User: The target is the sensor histidine kinase NatK-like C-terminal domain-containing protein from Oscillospiraceae.

Target sequence: MSGNNIIDAVINCKAAEAETLSIPFQYSVELPHPIEIDQVDICAILSNQIDNAFEASQQLSDTTKRNVSVKIWVKNDSTLFFRVENYVDADPLISNPNLQTTKADSQELHGLGLQNIADTAKKYGGALRSSYQDHYFVSTAFVCLNPF

Starting minibinder: MEELKKLIEEVIEKLEKDDEDLEEILEKAFDEAIDALENAEDNEEDKELHRLILKFVQAMDKYKDSNDEETKEYFKKVVYKLLEEIEEILEEQ

A model of the two together, with the target as the first chain:
């Protein structure tokens, strides 16, 4: 238990969903003190990140490689990070070089959740980025815990 | 942090040359800045650097979201000044 009721609720719900989908799912939540982020905003960030990871995992041709992990933590007492990773067969930027430009980032072909994640993070002075690292697609969002 | 330092140096160089690739390198610097915030050590020495990098990310969001030339130019100047401050701290390390 992380000490945050909405984060715990989302994680428990998604863990149950992952079991139904046969997706290995690991999580780590390290909150040193209570956070004062709107419950709807936490859900908009975290649930959408995990849903995207589940959707991507269901697209894998080798279902034995499905793997999703979540890490939530605070850095420098000021910044709350949400990192969601899922296994991918290959770096999507290598197989499609056009995805290396910012043009692809502005397309809404990635579904409704990406815009909600980014807009919600920006509300708290944060951001969303995506990257590829060692066979994993990494979605990283953060929010500021201190008013500007 | 070494990749961010390299990208900051490239941004400053391209600003001085009025290079067409400026937007591309700024976006790379934005991505690396977030990575640096994620992987930074929690110590007193790095708190000022962390704060400046966070401000750079926030200014970049304002810059990218700006719809009028005056606002966009203002945040471009804010971004540039923040990158100079970050570069100065990184050179001291």

Reply: All structures and effects on binding here are computed predictions, with no experiment behind them.

User: What does the first round, D42->E in a binder loop, do?

Reply: Predicted affinity is essentially unchanged, so the starting design stays. Like the aspartate, the longer glutamate rests against target K75 and hydrogen-bonds to the backbone of target N76.

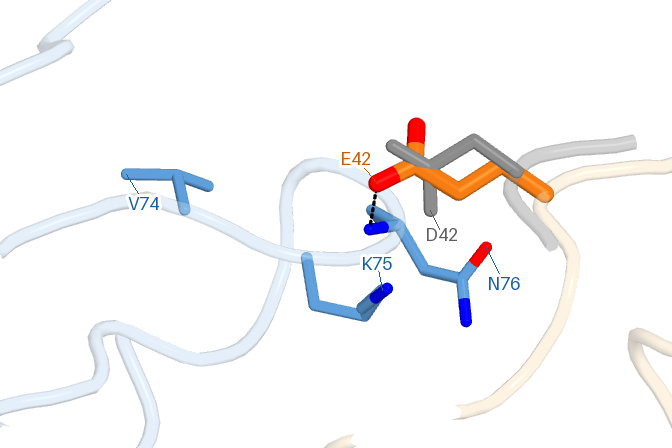
D42->E beside target V74, K75 and N76, with the old side chain gray, the new one orange and target residues blue. Here and below, any dashes link polar atoms that lie close in one sampled model; the text counts only contacts that most of the models share.

User: What about E27->S, in the binder's second helix?

Reply: The calculation has no preference, and serine is not kept. Neither side chain makes steady contact with the target.

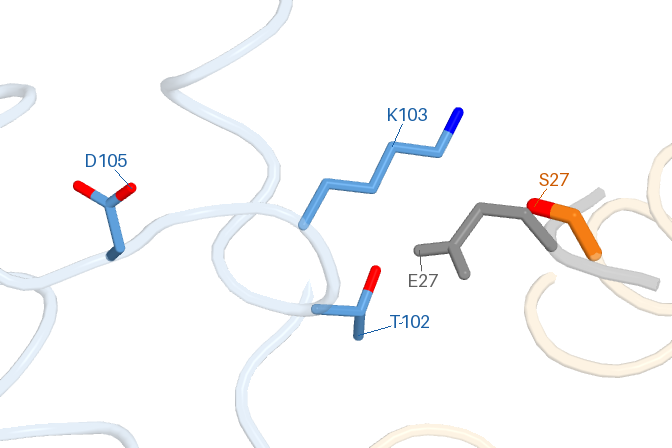
E27->S with target T102, K103 and D105.

User: And D42->T, back in the loop?

Reply: It is expected to bind about as well, and is not adopted. Threonine only brushes target N76, giving up the hydrogen bond and the contact with target K75, which suggests that neither is essential.

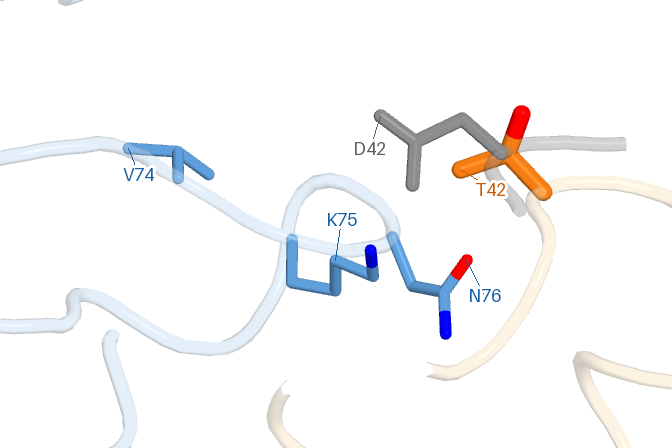
D42->T with target V74, K75 and N76.

User: How do D31->E, D35->N and E38->D in the second helix fare together with L54->F in the third?

Reply: The calculation strongly disfavors them, and all are dropped. Originally, binder D31 and D35 lie by target R129, binder E38 forms a salt bridge with target R83, and binder L54 sits against target F142 and C144. The variant cannot be placed reliably on the target, and no single mutation can be blamed.

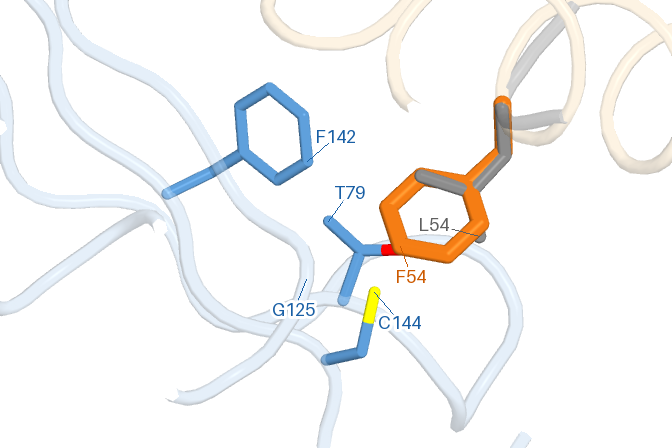
L54->F with target T79, G125, F142 and C144, the variant laid onto the earlier design's pose.

User: What happens with D42->M?

Reply: Predicted affinity holds level, so the starting design remains the best design so far. Methionine just grazes target N76, while binder L37 gains a backbone hydrogen bond to target K75. Position 42 seems to tolerate acidic, polar and nonpolar side chains alike.

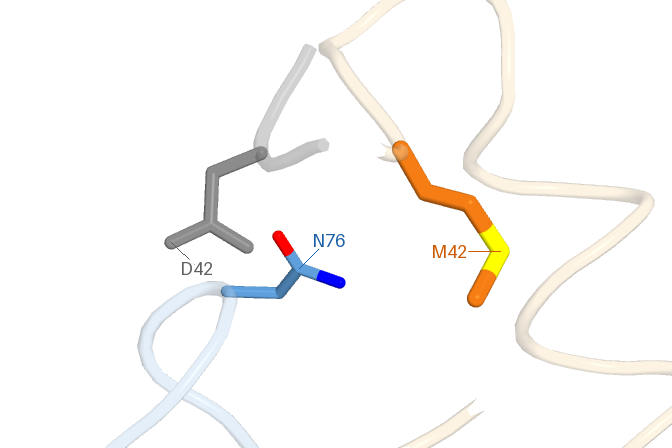
D42->M with target N76, the old binder laid onto the new pose.

User: And I34->K, in the second helix?

Reply: This is expected to be a weaker binder and is discarded. Isoleucine lies against target R129 and F142, whereas the lysine variant has no dependable pose. A positive charge probably suits neither the aromatic ring nor the neighboring arginine.

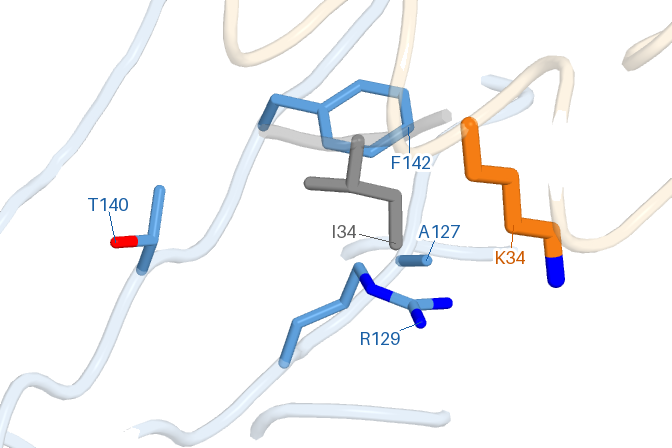
I34->K with target A127, R129, T140 and F142.

User: What does A29->G do in that helix?

Reply: It leaves predicted affinity about where it was and is not retained. Neither residue has lasting contact with the target.

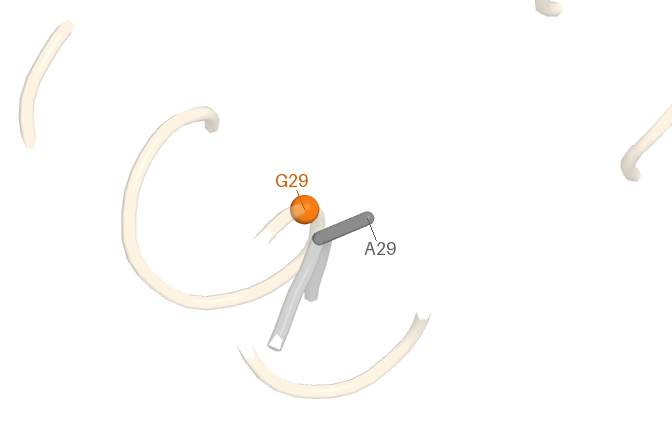
A29->G, with no target residue close enough to draw.

User: How about E27->G?

Reply: Predicted affinity increases, making this the best design so far. Glycine has no steady target contact either, but elsewhere binder F30 meets target A127, binder L37 meets target F81, and binder D31 forms a salt bridge with target R129. The helix may settle differently, though the contacts don't explain why glycine helps when serine does not.

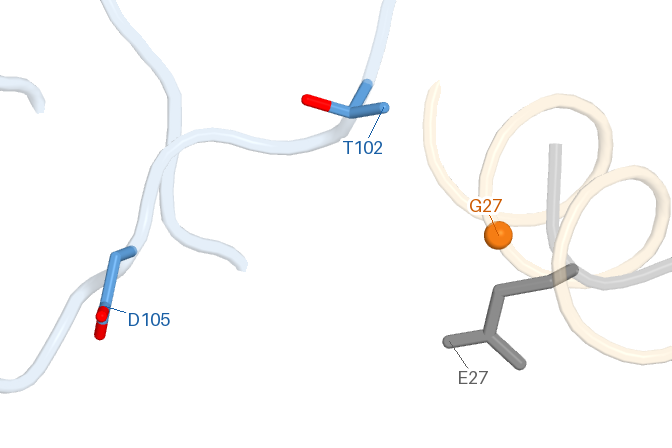
E27->G with target T102 and D105.

User: With G27 in place, what does L54->K do?

Reply: The calculation disfavors it, so leucine stays. Lysine trades nonpolar contact with target F142 and C144 for hydrogen bonds to target S78 and T79, and binder H50 loses its packing against target K75 and N76. The new bonds apparently cannot make up for uncovering a hydrophobic patch.

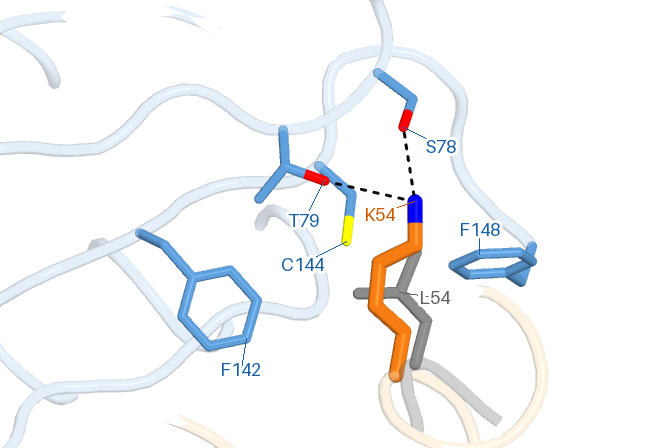
L54->K with target S78, T79, F142, C144 and F148.

User: And A40->V, in the loop?

Reply: Predicted affinity decreases, and alanine is retained. Both residues make a backbone hydrogen bond to target K75, but the three contacts that arrived with binder G27 disappear. The branched valine may shift how the neighboring helix sits.

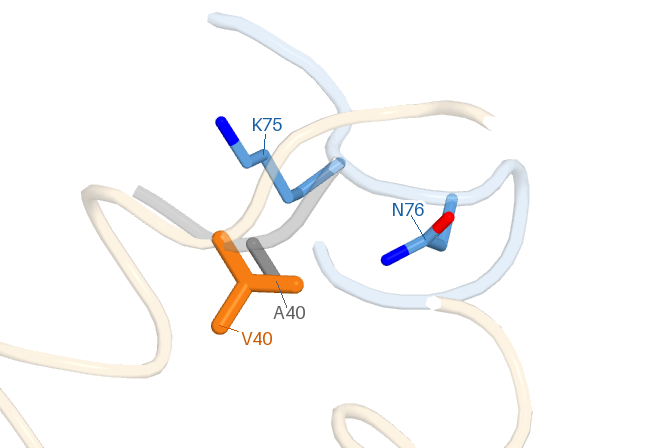
A40->V with target K75 and N76.

User: What about H50->F, in the third helix?

Reply: It is expected to be a stronger binder and is carried forward. Histidine touches target K75 and hydrogen-bonds to target N76, S78 and T79. Phenylalanine gives up those bonds and lays its ring against target K75, N76 and T79, while binder salt bridges to target R129 and K122 are lost. Broad packing seems to matter more here than polar bonds.

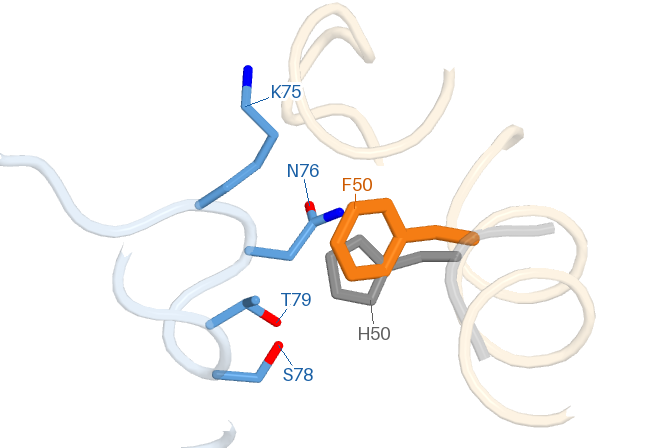
H50->F with target K75, N76, S78 and T79.

User: How does I34->V fare on that design?

Reply: Predicted affinity falls, so isoleucine remains. Valine still touches target R129 and F142 but, being one carbon smaller, probably fills the space less well. Together with the lysine result, this suggests a need for both size and nonpolar character.

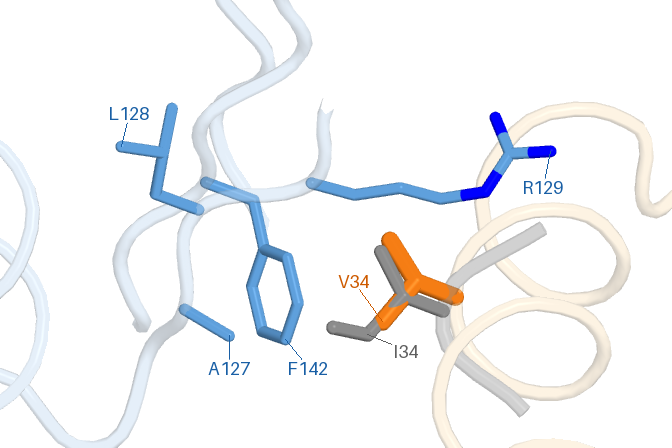
I34->V with target A127, L128, R129 and F142.

User: What does E38->D do by itself?

Reply: Predicted affinity decreases sharply, and the mutation is rejected. Aspartate keeps the salt bridge to target R83 and the hydrogen bonds to target K75 and T140, but loses glutamate's contact with target W73 and F81. The extra methylene probably lets glutamate lie against those rings while pairing its charge. This mutation may also account for much of the predicted loss in round four.

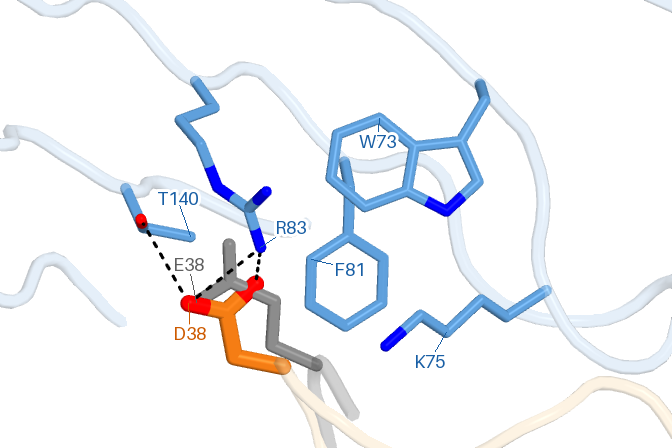
E38->D with target W73, K75, F81, R83 and T140.

User: And D61->N, in the third helix?

Reply: The calculation favors it, and it joins G27 and F50 in the best design so far. Asparagine still leans against target K122 and adds a hydrogen bond to the backbone of target G126. Its amide can donate a hydrogen bond, unlike a charged aspartate, which plausibly explains the gain.

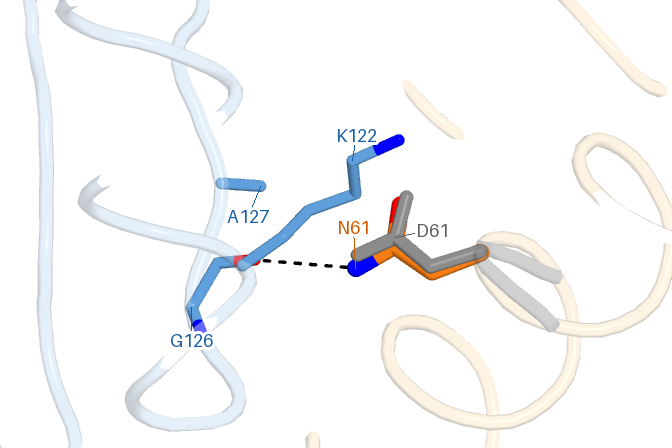
D61->N with target K122, G126 and A127.

User: What comes of combining E23->D in the second helix, A40->M and D42->E in the loop, and K64->V in the third helix?

Reply: Predicted affinity rises, and all four are kept. Binder D23 now touches target A104, and binder V64 nestles against target A104 and S106, where lysine only skimmed target T102. Binder M40 and E42 preserve the hydrogen bonds involving target K75 and N76. The new contacts with the target's loop may help, but no single mutation can take the credit.

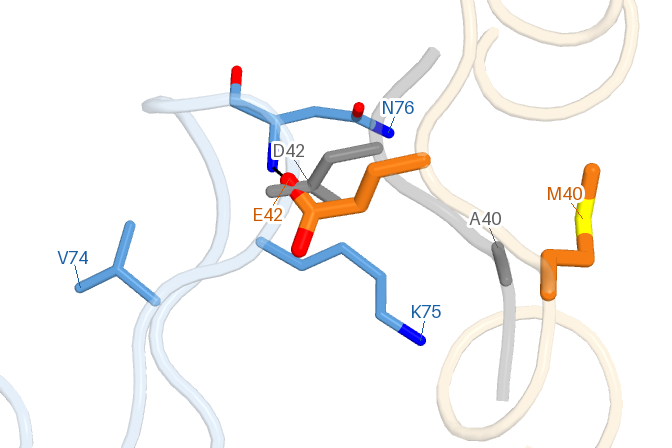
D42->E and A40->M with target V74, K75 and N76.

User: What about E24->K, in the second helix?

Reply: The calculation is indifferent, so glutamate stays. Neither residue engages the target steadily. Binder D23 and V64 both lose touch with target A104, suggesting those contacts contribute little.

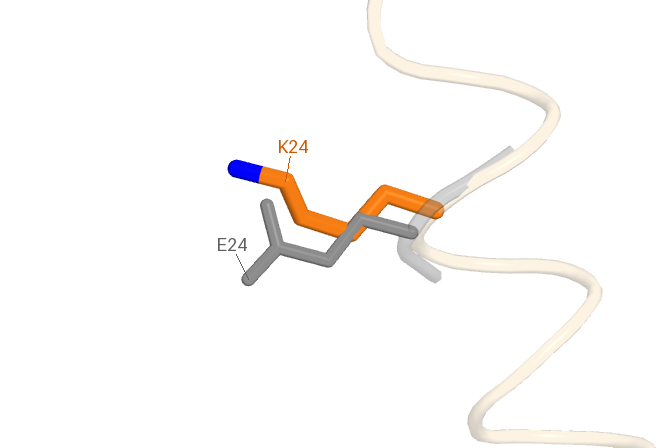
E24->K, with no target residue near enough to show.

User: And F50->Q?

Reply: A weaker binder is expected, and phenylalanine is kept. Glutamine hydrogen-bonds to target N76 but loses the ring's packing against target K75, N76 and T79. Binder L37 also parts from target F81. As with histidine, polar bonds seem a poor substitute for a nonpolar ring.

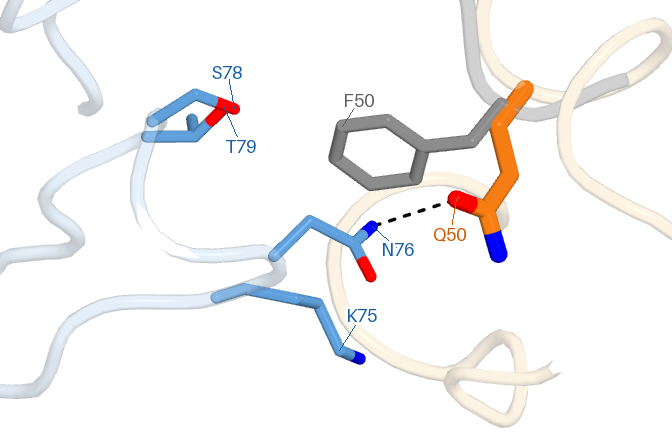
F50->Q with target K75, N76, S78 and T79.

User: What does D23->N do?

Reply: Predicted affinity barely moves, and aspartate remains. Contact with target A104 becomes marginal, so neither that contact nor the negative charge appears important.

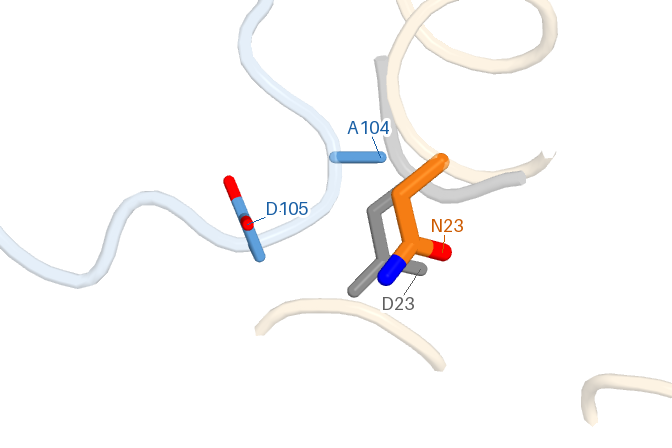
D23->N with target A104 and D105.

User: Which design is best overall, and what does this target want?

Reply: The best comes from round fifteen and carries E23->D, E27->G, A40->M, D42->E, H50->F, D61->N and K64->V. It is expected to be a much stronger binder than the starting design, and its interface is predicted with confidence.

Final sequence: MEELKKLIEEVIEKLEKDDEDLDEILGKAFDEAIDALENMEENEEDKELFRLILKFVQAMNKYVDSNDEETKEYFKKVVYKLLEEIEEILEEQ

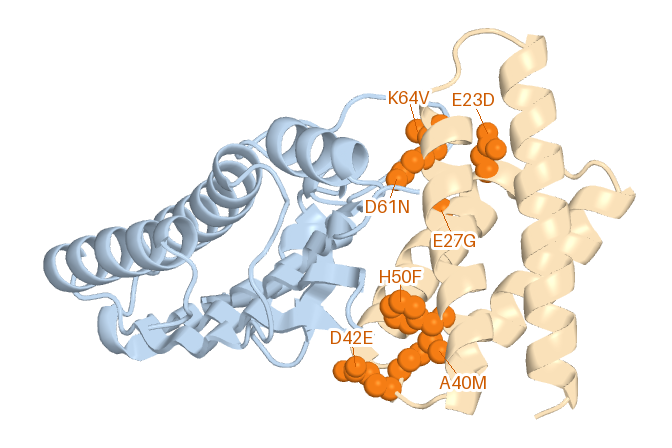
The whole final complex, with the target pale blue, the binder pale orange and side chains that differ from the start as orange spheres.

The predictions favor a nonpolar core around target F142, formed by binder I34, L37, L54 and V57, though L37 and V57 are never varied. They favor glutamate at binder 38, long enough to contact target W73 and F81 while pairing with target R83. They also prefer phenylalanine at binder 50 against target K75, N76 and T79, asparagine at binder 61 for the target's G126 backbone, and glycine at binder 27, for unclear reasons. Binder D23, M40, E42 and V64 are favored only as a group, and positions 23, 24, 29 and 42 tolerate the substitutions tried.

The calculation disfavors lysine at binder 34 or 54, valine at 34 or 40, histidine or glutamine in place of F50 and, most strongly among single mutations, shortening E38 to aspartate.